# Side-chain requirements of a minibinder against octopus profilin

The target was profilin from octopus, a member of a family of small actin-binding proteins. Its binding site lay across two helices, which presented aromatic and aliphatic side chains next to a loop rich in lysine and arginine.

Target sequence: MNSLAFAPASHYHQNSSWKKWLEHLLKNFKNLELREAGLVLHSGLTLSRSKGFKITNKELQHIGNCFCDPTIELISLNGITYCIKVFTPTQLVAFNGARYVVISKTQSMFIILLCSSPKKSRALSDWLKIAASKIIDPQP

Starting sequence of the 88-residue minibinder: MEEYIDYYYERFKAYYRENGLPVKTREEFAALFREYVAEEGEEVLGDAPEEIFSDVLVYAAAADMYALFQGGSVEDYLRELRAVKAER

Predicted starting complex, target first:
């Protein structure tokens, strides 16, 4: 029940807050066929994720490199390769057939959404750009 | 335009009620619908009704998330959305 009852309150509250944020996101965007989502610190720590969200350290490092090197055209997520079609210093959108990934970069984390309705990608990416700009990055 | 808004608003209300979600006013929905059409172009109104409704629900869901986490109205959301679009 209680995680050893005495887990640090700030850590527990923070994880619960991001988990709730992610749950609301998944619930509210279910008609976009939002499949998986993850909130991952640039350092590699996952703050929260949907059950099927998976990313390796190498995949995450490469995504970070993409934001530093606009000549990179591909990313991978859970072993699936996506072609970057939209890129800015703070957001990329990448496609693989009927699937796409939207990644927004904040000061301390990546917000990664995996979806299956490509024609809806513009509306979702615009919303995420706004949402990411409002996030007060998690404390160190 | 008003006839389309009335038609999709009835569907929107039914959907939100079925899911136990607070129903937006017609004015709020209309603003979201007009924004959708402005983005896609008026030709979109000839698409399958199921596709149009699904796409407009994205705008409604985005506004719900904005209200939940930012405390703002549909109008506030759309103002920010338009600013993001102007930067593209």
């Amino acid at each position: 029940m209680n995680s050893l009852a005495f887990a640090p309150a700030s850590h527990y509250h923070q994880n619960s807050s991001w988990k709730k944020w992610l749950e609301h996101l998944l619930k509210n965007f279910k008609n976009l066929e939002l499949r998986e989502a993850g909130l991952v610190l640039h350092s590699g720590l996952t703050l929260s994720r949907s059950k099927g969200f998976k990313i390796t350290n190498k995949e995450l490092q490469h995504i970070g490199n993409c934001f530093c090197d606009p000549t990179i055209e591909l990313i991978s997520l859970n072993g699936i390769t996506y072609c970057i079609k939209v890129f800015t210093p703070t957001q990329l959108v990448a496609f693989n057939g009927a699937r796409y990934v939207v990644i927004s970069k904040t000061q301390s984390m990546f917000i990664i959404l995996l979806c299956s309705s490509p024609k809806k990608s513009r509306a979702l990416s615009d919303w995420l750009k706004i949402a990411a700009s409002k996030i007060i990055d998690p404390q160190p | 335009m008003e006839e389309y808004i009335d038609y999709y608003y009835e569907r929107f209300k039914a959907y939100y009620r079925e899911n136990g979600l607070p129903v937006k006013t017609r004015e709020e929905f209309a603003a979201l619908f007009r924004e959708y059409v402005a983005e896609e172009g008026e030709e979109v109104l000839g698409d399958a009704p199921e596709e149009i409704f699904s796409d407009v629900l994205v705008y409604a869901a985005a506004a719900d998330m904005y209200a939940l986490f930012q405390g703002g109205s549909v109008e506030d959301y759309l103002r920010e959305l338009r600013a993001v679009k102007a930067e593209r």

The binder's fourth helix ran over target residues Trp21, His24, Phe29 and Trp127, while its fifth met target Asp126, Ile130 and Lys134. The target's basic loop spanned Lys119 to Arg122. Nothing was measured: all structures were predicted, and each effect came from comparing computed assessments of the interface. Every variant carried one change to the best design so far, called the reference, and was judged against it.

## The periphery and the hydrophobic centre

The change K24H replaced Lys24, a binder loop residue with no lasting target contact. It was predicted to be neutral, and the starting design remained the reference. The histidine also stayed clear of the target, and a salt bridge between binder Asp55 and target Lys120 disappeared without evident cost.

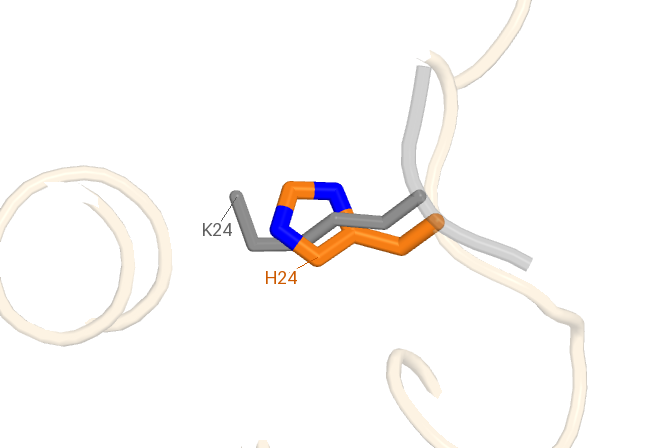
The K24H site, with the old side chain in gray and the new in orange; target residues, blue in the close-ups, are here too distant to be drawn. Dashes in these pictures mark polar contacts in a single prediction; the discussion ignores those that don't recur across predictions.

At the binder's C-terminus, R88W replaced an arginine that formed a salt bridge with target Asp126 and lay against the like-charged target Arg122. The predicted effect was strongly negative. No reliable placement emerged for this variant, so its contacts could not be interpreted, although tryptophan necessarily lacked the charge to pair with the aspartate.

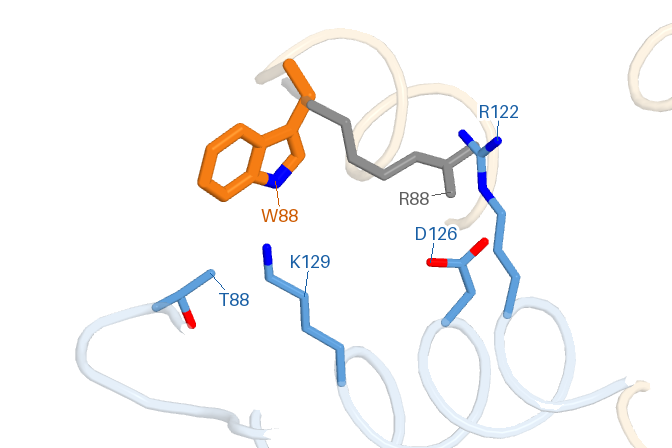
R88W with target residues Thr88, Arg122, Asp126 and Lys129.

In the fourth helix, V58F enlarged a valine that touched target Leu32 and Lys120. The variant scored about level with the reference and was not retained. The ring reached target Phe29, Leu32, Ala123 and Leu124. Elsewhere, binder Tyr15 gained a hydrogen bond to target Asn31, while binder Glu39 approached the like-charged target Asp126, so gains and penalties may have cancelled.

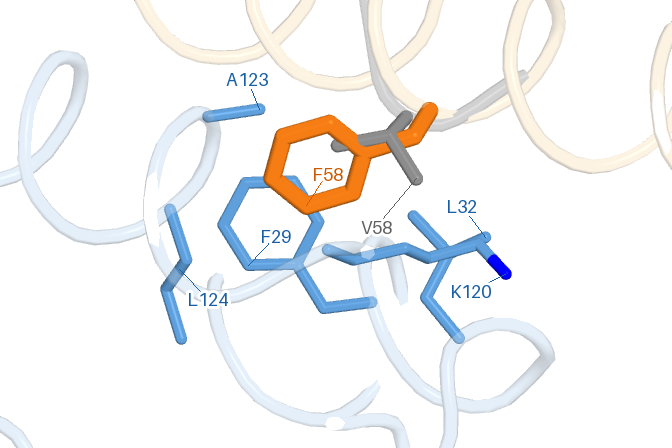
V58F among target Phe29, Leu32, Lys120, Ala123 and Leu124.

R88N exchanged the binder's terminal arginine, the partner of target Asp126, for a short, uncharged amide. This variant was inferior by the score. Asparagine formed a hydrogen bond to target Lys129, and binder Ser54 gained a backbone hydrogen bond with target Asn31, but these apparently could not replace the salt bridge. Both substitutions thus suggested a preference for a long, positive side chain here.

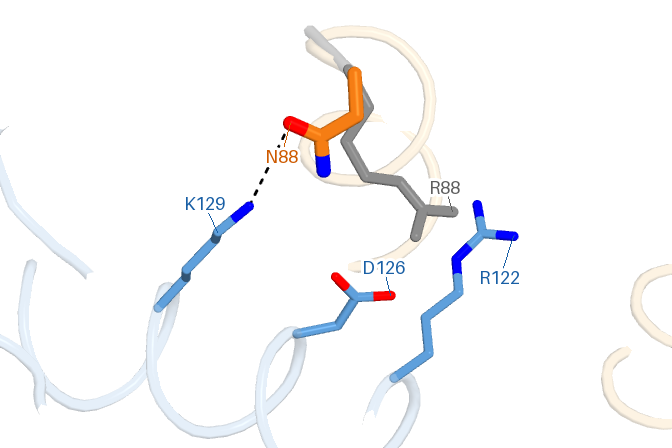
R88N beside target Arg122, Asp126 and Lys129.

In the second helix, E39V removed a glutamate that was paired with target Arg122. The variant was predicted to bind more weakly and was set aside. Valine found no persistent partner, and the loss of a negative charge beside the basic loop was a plausible cause.

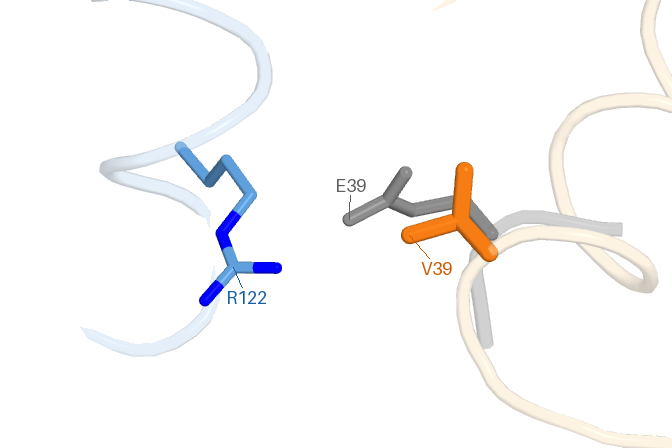
E39V and target Arg122.

## Around target His24 and the basic loop

L68K put lysine in place of a fourth-helix leucine that rested on target His24. The change was predicted to be highly beneficial, and the variant became the reference. Lysine lay against the same histidine, while the backbone hydrogen bond from binder Ala62 to target Trp127 was lost. These contacts did not explain the gain, though lysine can pack through its methylene groups while exposing its charge to water.

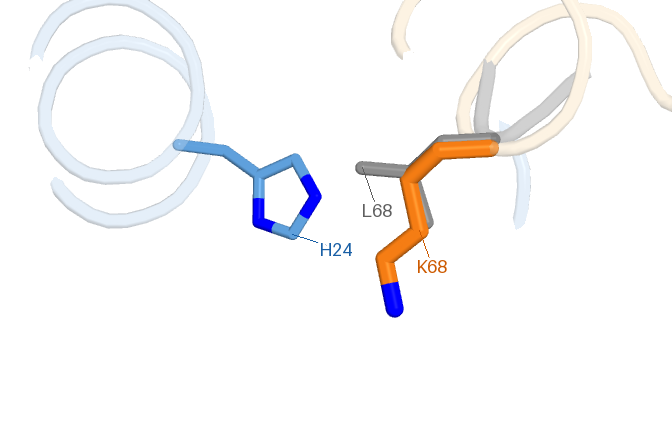
L68K next to target His24.

D47E lengthened an acidic binder loop residue that had no stable contact with the target. The predicted effect was negligible, and aspartate was kept. Glutamate did reach target Lys119, and binder Ala61 gained a backbone hydrogen bond with target Asn28. The new salt bridge may have been too exposed to contribute much.

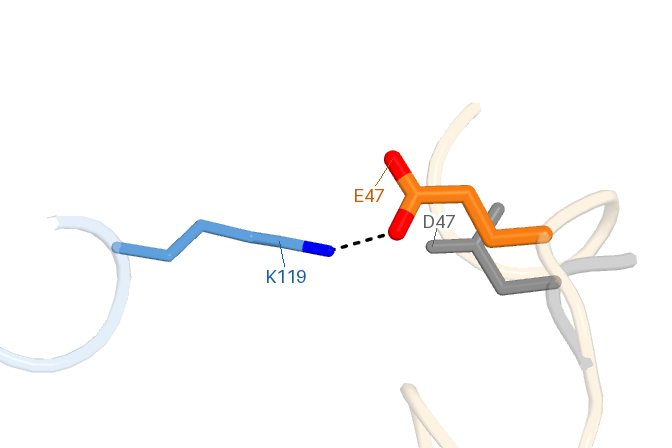
D47E with target Lys119.

F69Y added a hydroxyl to a fourth-helix ring that contacted target Trp21 and His24. Predicted to bind more tightly, this variant became the reference, now carrying both L68K and F69Y. Tyrosine preserved the aromatic packing and added a hydrogen bond to target His24, the likely source of the improvement.

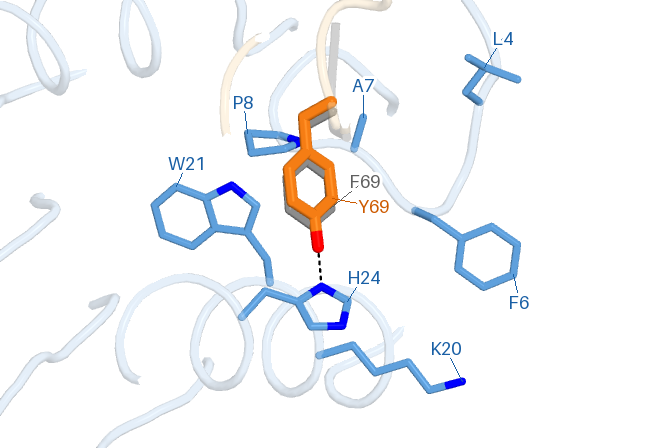
F69Y with nearby target residues, including Lys20, Trp21 and His24.

D47E was then applied to the new reference, in which binder Asp47 still lacked a regular partner. It was again predicted to be neutral and was not adopted. This time glutamate made no lasting contact, suggesting that its earlier salt bridge had been marginal.

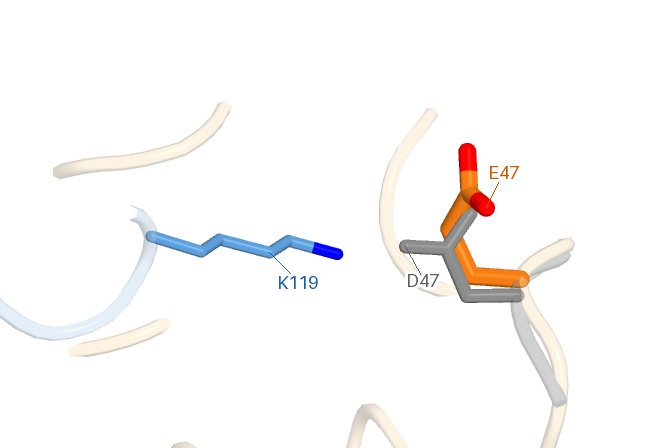
D47E in the design carrying F69Y, with target Lys119.

## The target's C-terminal helix

Q70I substituted a branched hydrocarbon for a fourth-helix glutamine lying against target Lys134. The variant was far inferior by the score. Isoleucine kept that contact and added target Ala131, but binder Val58 and Tyr59 both lost touch with target Ala123. The branched residue may have shifted the helix, trading a local contact for packing further along it.

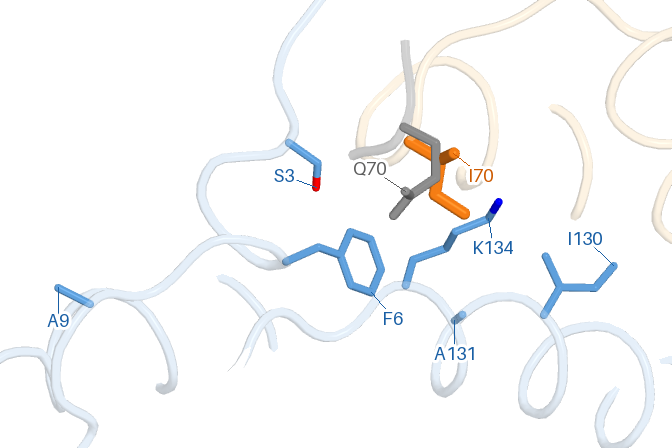
Q70I with target residues including Ile130, Ala131 and Lys134.

In the fifth helix, L81F replaced a leucine seated against target Asp126 and Ile130. The change was predicted to be strongly deleterious. Phenylalanine retained only the contact with the aspartate, and binder Val58 parted from target Ala123. The rigid ring probably fitted poorly where leucine had reached the target's isoleucine.

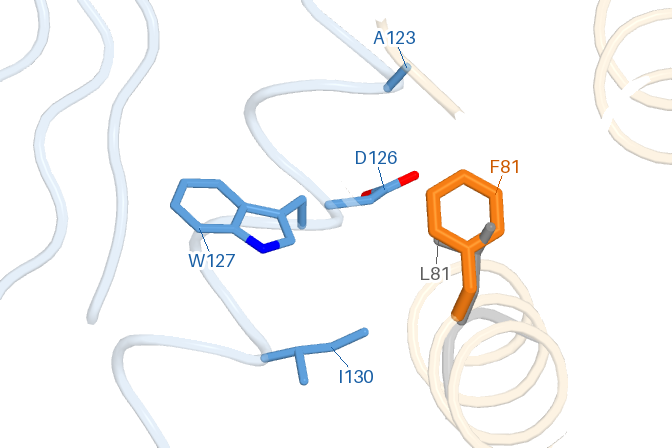
L81F among target Ala123, Asp126, Trp127 and Ile130.

## The two ends of the binder's fourth helix

E51R reversed the charge of a binder glutamate that formed a salt bridge with target Lys119. By the score, the variant was comparable to the reference, which stayed in place. Arginine lay against that lysine despite their like charges. Binder Val58 exchanged target Lys120 for Glu33, and the polar links from binder Glu39 and Ser54 to the basic loop lapsed. This edge appeared to tolerate rearrangement.

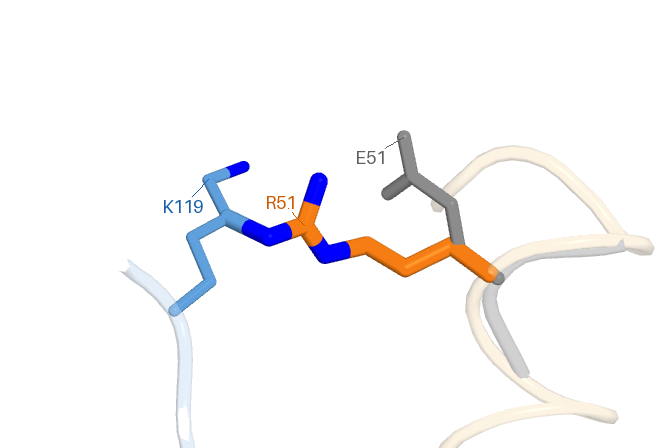
E51R beside target Lys119.

Y69W enlarged the binder tyrosine that touched target Trp21 and hydrogen-bonded to target His24. Little difference in binding was predicted, so tyrosine was carried forward. Tryptophan maintained the packing and a hydrogen bond to the histidine, and also reached target Lys20. An aromatic ring with a polar group thus seemed to matter more than ring size.

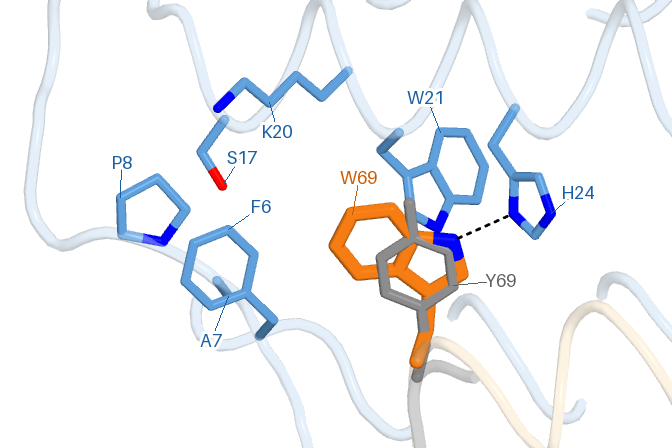
Y69W with target residues including Ser17, Lys20, Trp21 and His24.

E51D shortened the binder glutamate paired with target Lys119 while preserving its charge. The change was predicted to be neutral and was not kept. Aspartate made no stable target contact, which, together with E51R, implied that this salt bridge was dispensable.

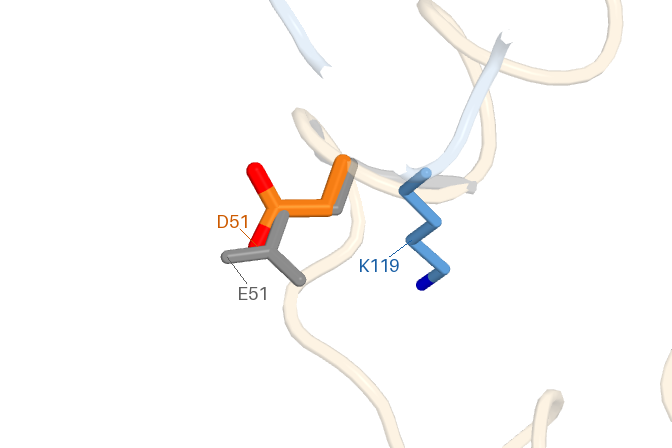
E51D and target Lys119.

## The packed core and its surroundings

L81R introduced a positive charge in place of the binder leucine contacting target Asp126 and Ile130. The variant was predicted to bind much more weakly. Arginine formed a salt bridge with the aspartate but, like phenylalanine, lost target Ile130. Hydrophobic packing there was apparently worth more than an added charge pair.

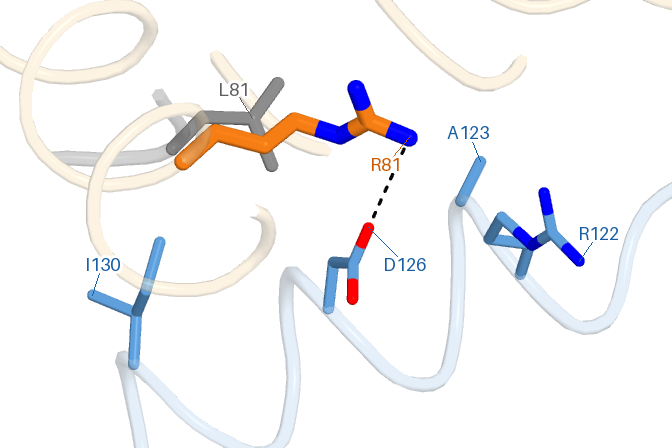
L81R with target Arg122, Ala123, Asp126 and Ile130.

M65I altered a central fourth-helix methionine that touched target His24, Leu25, Asn28 and Trp127. A large negative effect was predicted, and methionine was retained. Isoleucine kept all these neighbours and added target Phe29, so the contacts alone did not account for the result. A flexible, unbranched chain may have matched this surface better than one branched near the backbone.

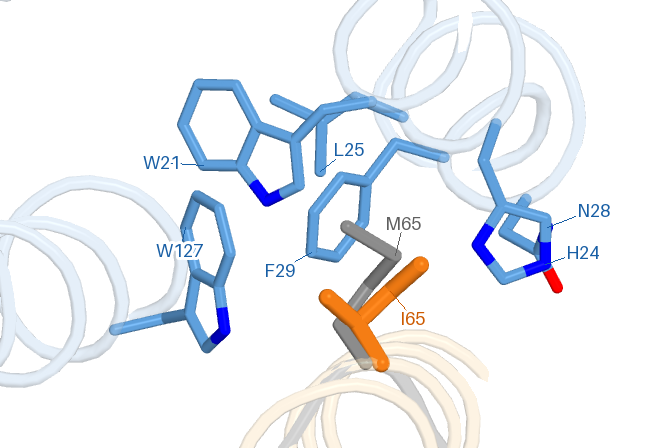
M65I among target Trp21, His24, Leu25, Asn28, Phe29 and Trp127.

In the binder's first helix, Y16R replaced a tyrosine with no sustained target contact. The variant was superior by the score and became the reference. Arginine did not engage the target either, but contacts shifted elsewhere. Binder Glu40 now touched target Lys120, binder Asp47 formed a salt bridge with that lysine, and binder Val58 reached target Leu124. Meanwhile, binder Glu39, Glu51 and Ser54 lost their previous polar links to the basic loop. The benefit was presumably indirect and could not be assigned to any one contact.

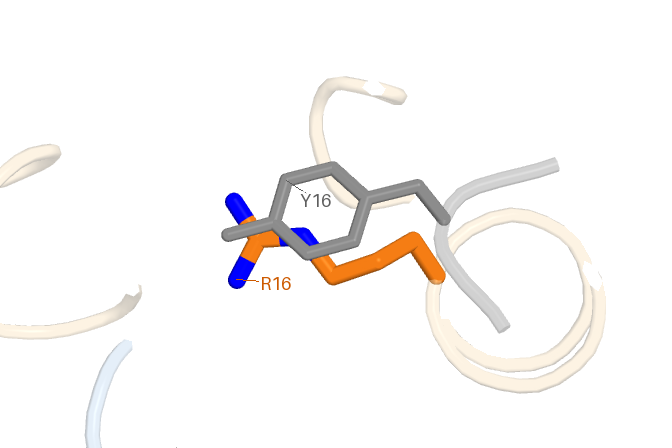
Y16R, with no target residue near enough to be drawn.

## The interface as a whole

The best design combined Y16R, L68K and F69Y. It was far superior to the starting design by the score, and its interface was predicted with confidence.

Final sequence: MEEYIDYYYERFKAYRRENGLPVKTREEFAALFREYVAEEGEEVLGDAPEEIFSDVLVYAAAADMYAKYQGGSVEDYLRELRAVKAER

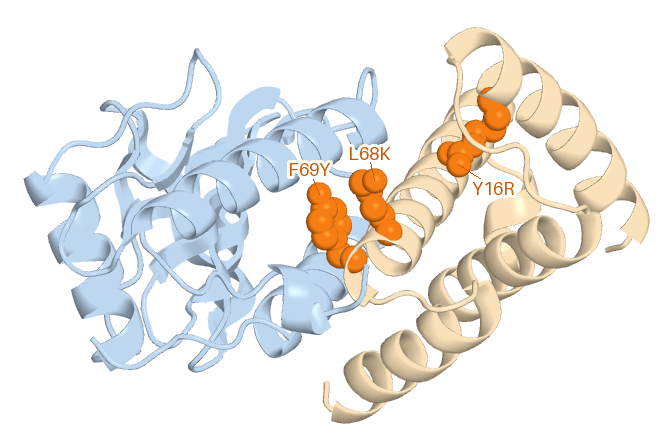
The final complex, with the target in pale blue, the binder in pale orange and the side chains that differ from the start as orange spheres.

The predictions favored a closely fitted core, with a flexible methionine at binder position 65 against target Leu25 and Trp127, and leucine at position 81 against target Ile130. Beside target His24, they preferred lysine to leucine at binder position 68, and an aromatic residue capable of hydrogen bonding, tyrosine or tryptophan, at 69. Glutamine suited binder position 70 next to target Lys134, and arginine suited both position 88, opposite target Asp126, and position 16, outside the direct contacts.

Along the target's basic loop, the models accepted several arrangements of acidic partners, and binder positions 47, 51 and 58 tolerated the substitutions tried. Glutamate was preferred to valine at binder position 39, although its salt bridge was absent from the final design. The predictions argued against isoleucine at binder positions 65 and 70, larger residues that gave up target Ile130 at position 81, and removal of the positive charge at 88. Overall, they favored preserving the fit of the core over adding contacts at its expense.